Researcher: The target is an EthD family reductase: MPVSMMAIYRRPEGGEEALETFRRRYAEEHLPLIREVPGLRSIRVERIAHAFNETDIVMIAELMFDNRAALDAGMASDQMRAAARNLREIAPGLATVLVLEPEPLTPTTGSSTVLDVLLEPEEDSAQQASGASLDAGFGRPEDDK

The starting minibinder is: QLSSGNYYLFGLPADADPYEAYRSMSEAERERMRAYSAFYAEFTGDPELEAIAEELEEAEEEAGGEATEESPRLFVRFVALARERAAQ

Computed backbone of the complex, before any changes:
């Protein structure tokens, strides 16, 4: 299950010059350090094109990993420590950093077998365990994050 | 309902005893806690947190992955200080 680490950045003090300096140092100093993190599959960095509510958020970065173990290994790396140190230098007090995991969205009862009215009778089932009586695609919403 | 482990600092429920929680962790979970502690210390730049995280890393390396009494005590100190800093 893919997981991510997210950094949400607030506007630095010092007006447009400070913001431009932050963006430049992020691209030139921080991003190269992040790219060295073992297990990192991709990074998506976005600035705010439009906000419907008052906010001082100016940039969001999301670091994708194949699973929680891969993310944890990346967090343990010397490369991530160097990135954390640089982040403190370029964005002191500006970042909210989160480790994210999927929200456990399930049907009304999760692994319930109550849905057999919508399923063909089982003929020779050896599995029935987790989805015992549940069609996985039928009782499970798409990832809607 | 929310999982009790994922919405606060270091994934510990607010009412958990950090000493017993750390002692009951698997080696993989302790490694996670050390990594998150080291990241947090570096991210904040707090020299007391940095010192404790370094001591915890050293204690766990000396133990070779076995449970010890020193590491849970260090973790308790780290969590308490980190929570105090986060509340400011």
């Amino acid at each position: 299950m893919p997981v991510s680490m997210m950094a949400i950045y607030r506007r630095p003090e010092g007006g447009e010059e400070a913001l431009e300096t932050f963006r430049r140092r992020y691209a030139e100093e921080h991003l190269p350090l992040i790219r060295e993190v073992p297990g990192l599959r991709s990074i998506r960095v976005e600035r705010i094109a439009h906000a419907f509510n008052e906010t001082d958020i100016v940039m969001i970065a999301e670091l994708m990993f194949d699973n929680r173990a891969a993310l944890d290994a990346g967090m343990a790396s010397d490369q991530m420590r160097a990135a954390a140190r640089n982040l403190r230098e370029i964005a002191p007090g500006l970042a909210t950093v989160l480790v994210l995991e999927p929200e456990p969205l399930t049907p009304t009862t999760g692994s319930s077998t109550v849905l057999d009215v919508l399923l063909e009778p089982e003929e020779d089932s050896a599995q029935q365990a987790s989805g015992a009586s549940l069609d996985a695609g039928f009782g499970r919403p798409e990832d809607d994050k | 309902q929310l999982s009790s482990g994922n919405y606060y600092l270091f994934g510990l429920p607010a009412d958990a005893d950090p000493y017993e929680a750390y002692r009951s962790m698997s080696e993989a979970e302790r490694e996670r806690m050390r990594a998150y502690s080291a990241f947090y210390a570096e991210f904040t730049g707090d020299p007391e947190l940095e010192a404790i995280a370094e001591e915890l890393e050293e204690a766990e390396e000396e133990a070779g992955g076995e449970a010890t009494e020193e590491s849970p005590r260090l973790f308790v100190r780290f969590v308490a200080l980190a929570r105090e800093r986060a509340a400011q």

Modeller: Every structure and binding outcome here is a prediction; nothing has been measured.

Researcher: What do Phe39Tyr and Ala80Ser do to the binder?

Modeller: They give a better predicted binder, which becomes the running best. The pose shifts, but Tyr39 in helix 2 nestles against target Met5, Met75, Met80, Ala84 and Val97, as phenylalanine did. An aromatic ring suits that greasy patch. Position 80, in helix 4, has no lasting target contact, so the gain is unexplained.

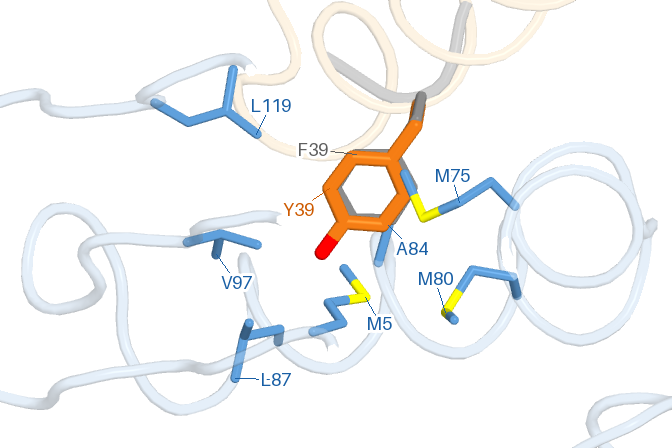
Phe39Tyr near target Met5, Met75 and Met80, with the old side chain gray, the new orange and target residues blue. Only one of the repeated predictions is pictured each time, with dashes for its possible hydrogen bonds; a bond that most other predictions lack is treated as absent in the text.

Researcher: And Ala35Ser, Tyr40Phe and Ala86Lys?

Modeller: This mutant ranks lower. Position 35 in helix 2 still rests on target Ala76, where a polar serine may fit less well; the other two stay off the target. The pose moves, and binder Glu50 gains a salt bridge to target Arg88, evidently without compensating.

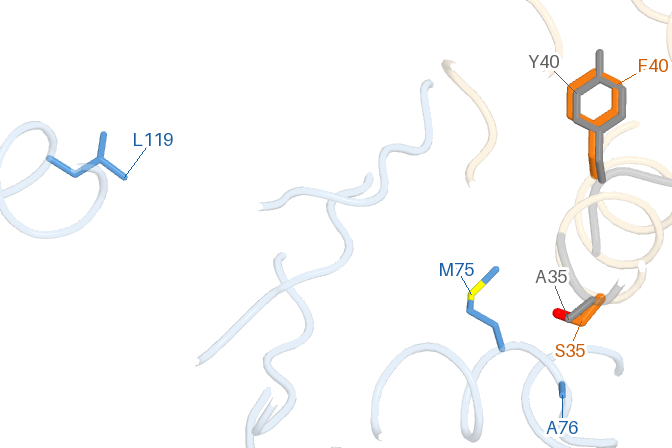
Ala35Ser and Tyr40Phe with target Met75 and Ala76.

Researcher: How about Tyr7Met, Phe10Trp and Phe43Asp?

Modeller: They are predicted to impair binding greatly. Phe43 in helix 2 covered target Leu87, Ala95 and Val97, whereas aspartate only grazes Ala84, Leu87 and Arg88 in an altered pose. Charge beside a hydrophobic patch is a likely cause, though the loop mutations, which make no steady contact, could contribute.

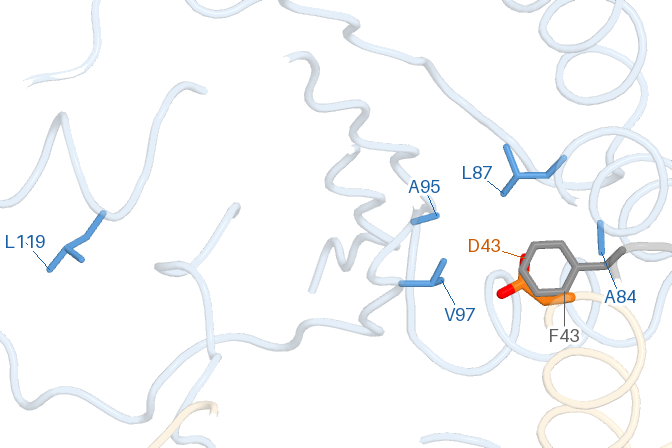
Phe43Asp with target Leu87, Ala95 and Val97.

Researcher: What about Gly11Arg, Met33Ile and Tyr40Phe?

Modeller: The result is a poorer predicted binder. Arg11, in a loop, now brushes target Ser133, while helix 2 positions 33 and 40 stay clear as the pose shifts. Tyr40Phe has appeared in two lower-ranked mutants, but never alone.

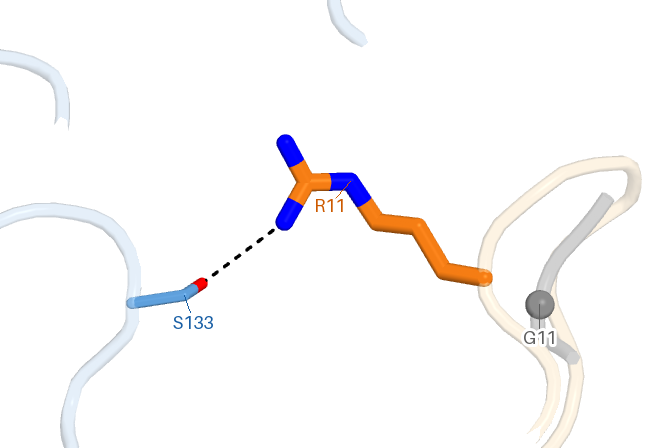
Gly11Arg with target Ser133.

Researcher: Suppose we combine Phe10Thr, Ala41Lys and Phe43Leu?

Modeller: That is expected to hurt. The smaller Leu43 holds target Leu87 but gives up Ala95 and Val97. The binder repositions, and its Glu42 loses packing on target Ala84 and a salt bridge to Arg88, which may matter. Neither Thr10 nor Lys41 engages the target.

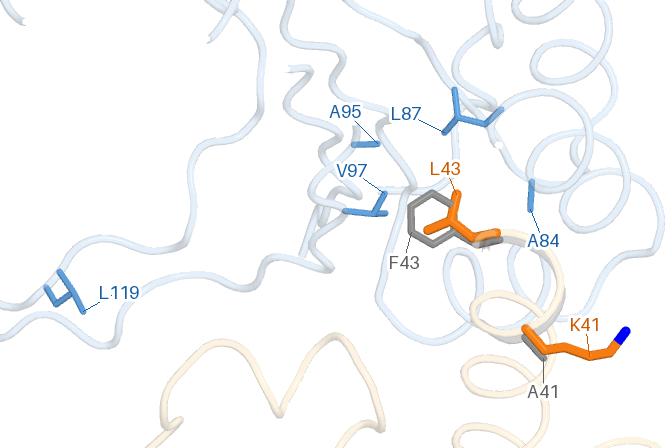
Phe43Leu and Ala41Lys with target Leu87, Ala95 and Val97.

Researcher: And Phe43Leu with Tyr39Phe?

Modeller: Predicted binding is about unchanged, so the running best stands. Phe39 keeps tyrosine's partners, Leu43 again reaches only target Leu87, and the shifted pose lets binder Glu50 pair with target Arg88. The smaller side chain at 43 appears tolerable.

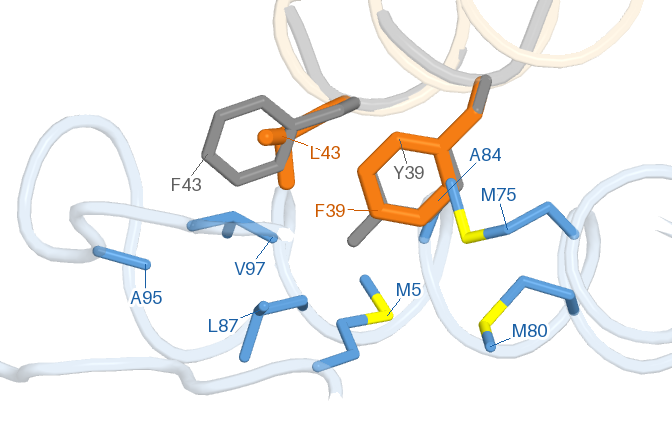
Tyr39Phe and Phe43Leu with target Met75, Met80 and Leu87.

Researcher: What happens with Asn6Gly, Phe43Leu and Glu50Leu?

Modeller: This mutant ranks higher, and all three mutations join the running best. Leu43 again leans on target Leu87 alone, the pose shifts, and binder Glu42 leaves target Ala84. Loop position 6 and helix 3 position 50 have no stable contact before or after. The contacts don't explain the gain, and no single mutation can claim it.

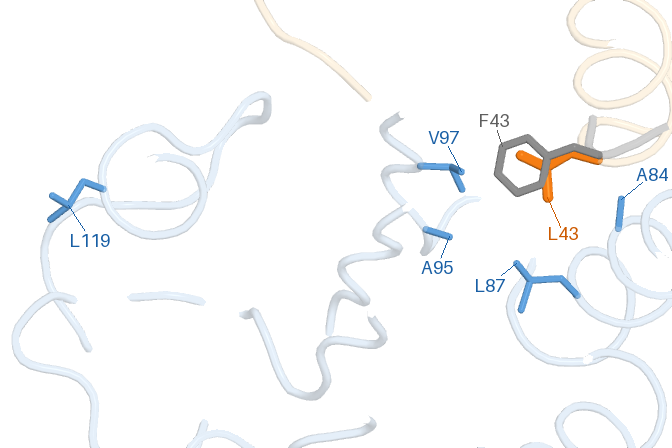
Phe43Leu with target Ala84, Leu87 and Val97.

Researcher: How do Leu2Ile, Ala38Ser and Leu43Lys fare?

Modeller: They make a far poorer predicted binder, with no reliable placement on the target. Previously, loop residue Leu2 was free, Ala38 in helix 2 skimmed target Arg81, and Leu43 met Leu87. I suspect lysine, which brings positive charge to a hydrophobic spot flanked by target arginines.

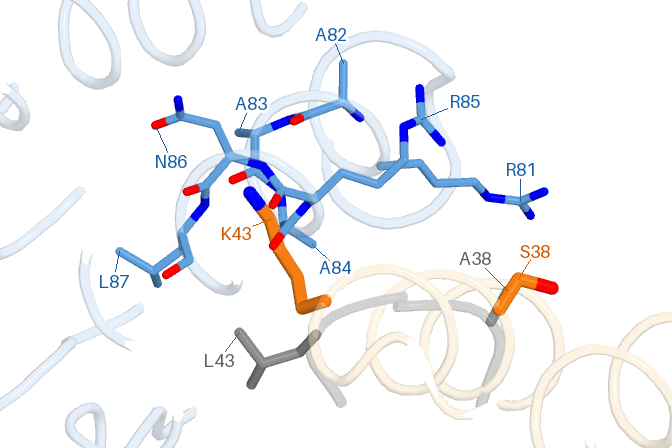
Leu43Lys and Ala38Ser laid onto the earlier pose, near target Arg81, Arg85 and Leu87.

Researcher: What of Ala14Leu with Leu43Phe?

Modeller: The pair ranks much lower. Phe43 regains target Ala95 and Val97 alongside Leu87, so more contact is no guarantee. Loop position 14 stays off the target, yet the pose changes. Either Leu14 disturbs the binder or phenylalanine suits this background less; the contacts can't say which.

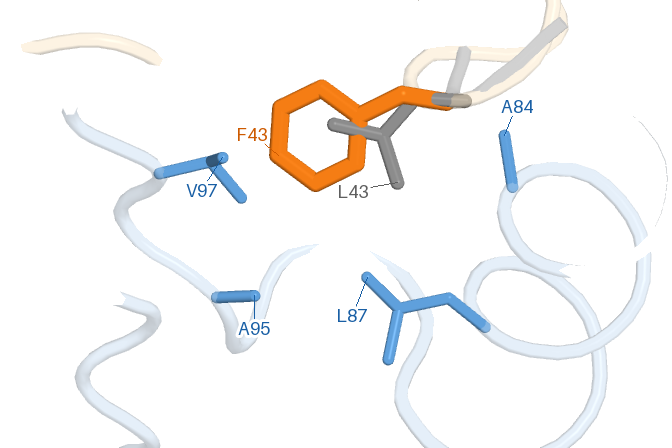
Leu43Phe with target Leu87, Ala95 and Val97.

Researcher: And Gln1Ser with Ala28Val?

Modeller: They leave the ranking essentially level and aren't kept. Neither the binder's first residue nor position 28 in helix 2 engages the target, before or after.

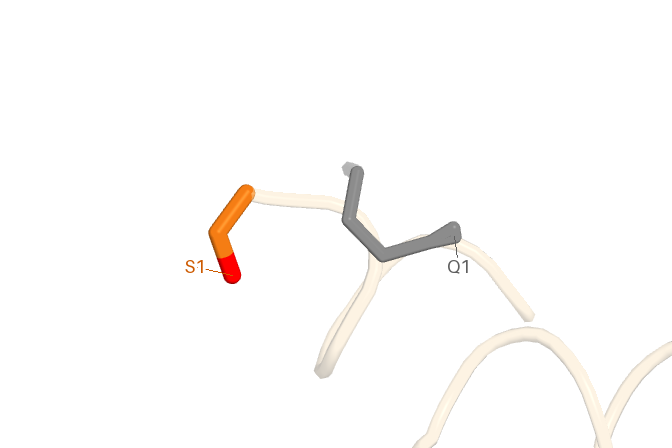
Gln1Ser, with no target residue near enough to draw.

Researcher: What do Ala38Leu, Glu42Tyr and Glu57Leu do?

Modeller: They are expected to hurt badly. In helix 2, Glu42 had a salt bridge to target Arg85 and a backbone hydrogen bond with Arg88; in helix 3, Glu57 bridged to Arg81. All are lost. Tyr42 still lies against Arg81 and Arg85, Leu38 presses on Arg81, and binder Thr44 gains a backbone hydrogen bond with Arg88, but these apparently cannot replace charge pairing.

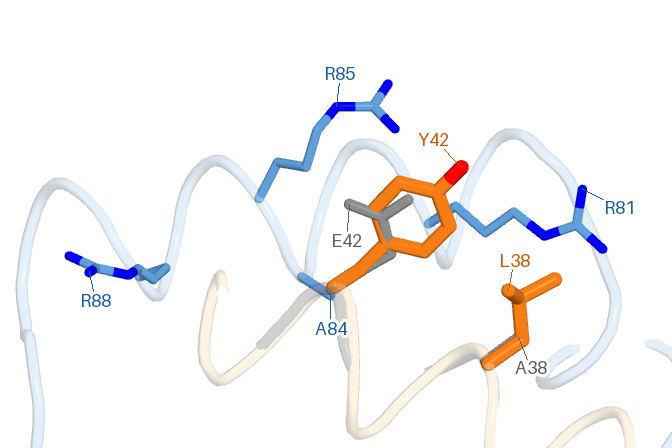
Glu42Tyr and Ala38Leu with target Arg81, Arg85 and Arg88.

Researcher: How about Glu42Ser and Leu43Met?

Modeller: That mutant is a poorer predicted binder. Met43 reaches target Val97 as well as Leu87, but the short, neutral Ser42 only skims the arginines. Losing the bridge to target Arg85 probably outweighs the added packing.

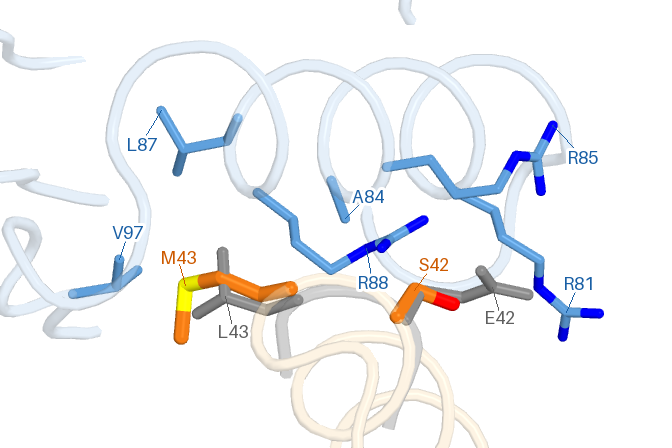
Glu42Ser and Leu43Met with target Arg85, Leu87 and Val97.

Researcher: And Ser3Pro, Tyr39Phe and Ser80Ala?

Modeller: Together they are predicted to impair binding. Phe39 keeps the same hydrophobic partners, and positions 3 and 80 make no steady contact. Undoing the first mutant's changes may cost their benefit, but the proline in the loop clouds that reading.

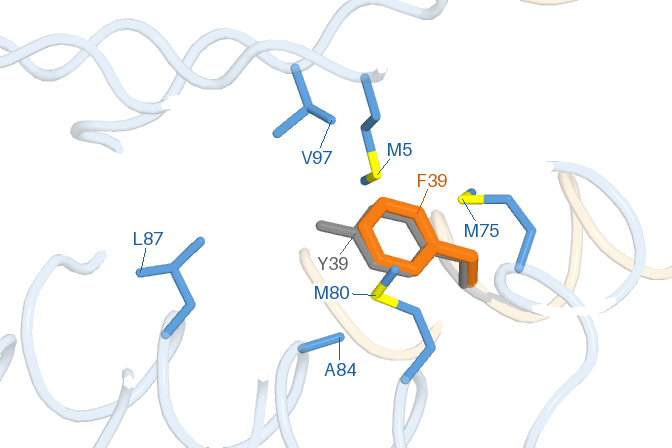
Tyr39Phe with target Met5, Met75 and Met80.

Researcher: What about Tyr8Asn, Glu42Ala and Glu57His?

Modeller: This combination ranks lower. Ala42 hardly reaches the target's arginines, and His57 lets go of Arg81, so both glutamate bridges vanish. That seems likelier to matter than loop position 8, which remains away from the target.

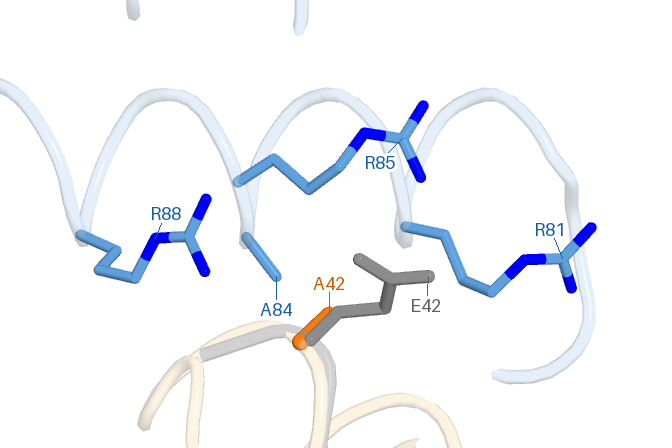
Glu42Ala with target Arg81, Arg85 and Arg88.

Researcher: And Gln1Arg, Glu42Trp and Glu57Gln?

Modeller: Expect these to hurt severely. In a shifted pose, Trp42 keeps packing on target Arg81 and the backbone hydrogen bond with Arg88, but loses Arg85. Gln57, shaped like glutamate but uncharged, loses Arg81, which suggests the charge matters. Binder Arg1 finds no partner.

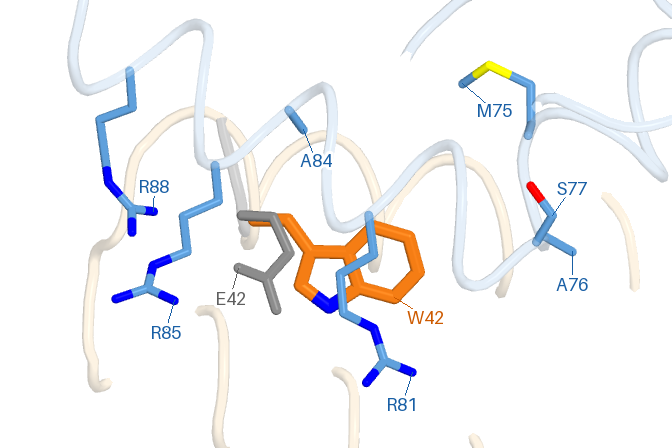
Glu42Trp with target Arg81, Arg85 and Arg88.

Researcher: What comes of Arg32Tyr, Ala35Met and Glu57Tyr?

Modeller: The mutant ranks far lower, and its docking is too uncertain to read. Arg32 in helix 2 had bridged to target Asp72, Ala35 sat against Ala76, and Glu57 paired with Arg81. Removing charge pairs while crowding a snug spot could explain it.

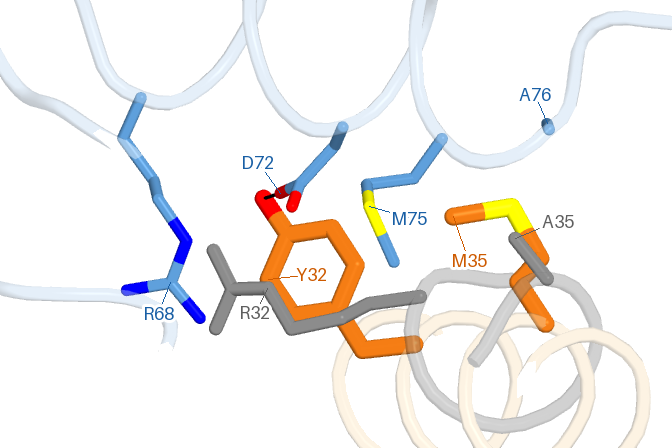
Arg32Tyr and Ala35Met with target Arg68, Asp72 and Ala76.

Researcher: And Leu2Gln with Arg32Leu?

Modeller: They are predicted to impair binding sharply. Leu32 still touches target Asp72 but loses the salt bridge and the packing on Arg68, while position 2 stays unengaged. Arginine's pairing with Asp72 seems worth the like charge of nearby target Arg68.

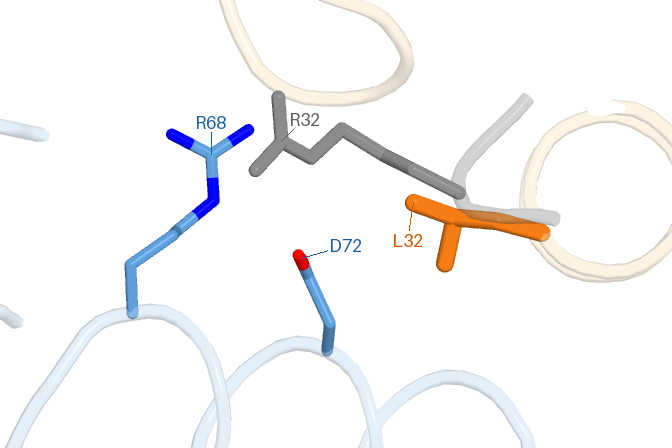
Arg32Leu with target Arg68 and Asp72.

Researcher: Which design is best overall?

Modeller: The one carrying Asn6Gly, Phe39Tyr, Phe43Leu, Glu50Leu and Ala80Ser. It is a better predicted binder than the start, with a confidently modelled interface: QLSSGGYYLFGLPADADPYEAYRSMSEAERERMRAYSAYYAELTGDPELLAIAEELEEAEEEAGGEATEESPRLFVRFVSLARERAAQ

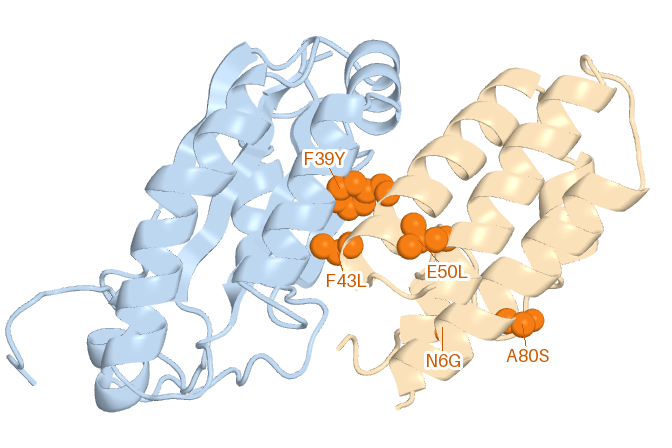
The final complex, with the target pale blue, the binder pale orange and side chains that differ from the start as orange spheres.

Researcher: What does this target want from a binder?

Modeller: The predictions favor a helix with a hydrophobic middle and complementary charges on either side. Binder position 39 takes an aromatic ring against target Met5, Met75, Met80, Ala84 and Val97. Position 43 takes a hydrophobic side chain against target Leu87, with leucine sufficient, and a small alanine at 35 fits against target Ala76. Binder Tyr36, never varied, hydrogen-bonds to target Arg68 and Asp72 and lies on Met75 and Val99.

Around that core, the favored charges are binder Arg32 for target Asp72, Glu42 for target Arg85, and Glu57, from helix 3, for target Arg81. The predictions argue against neutralizing these, putting charge at 43, or trading salt bridges for bulk. Since the mutations always came in groups, each preference remains an inference.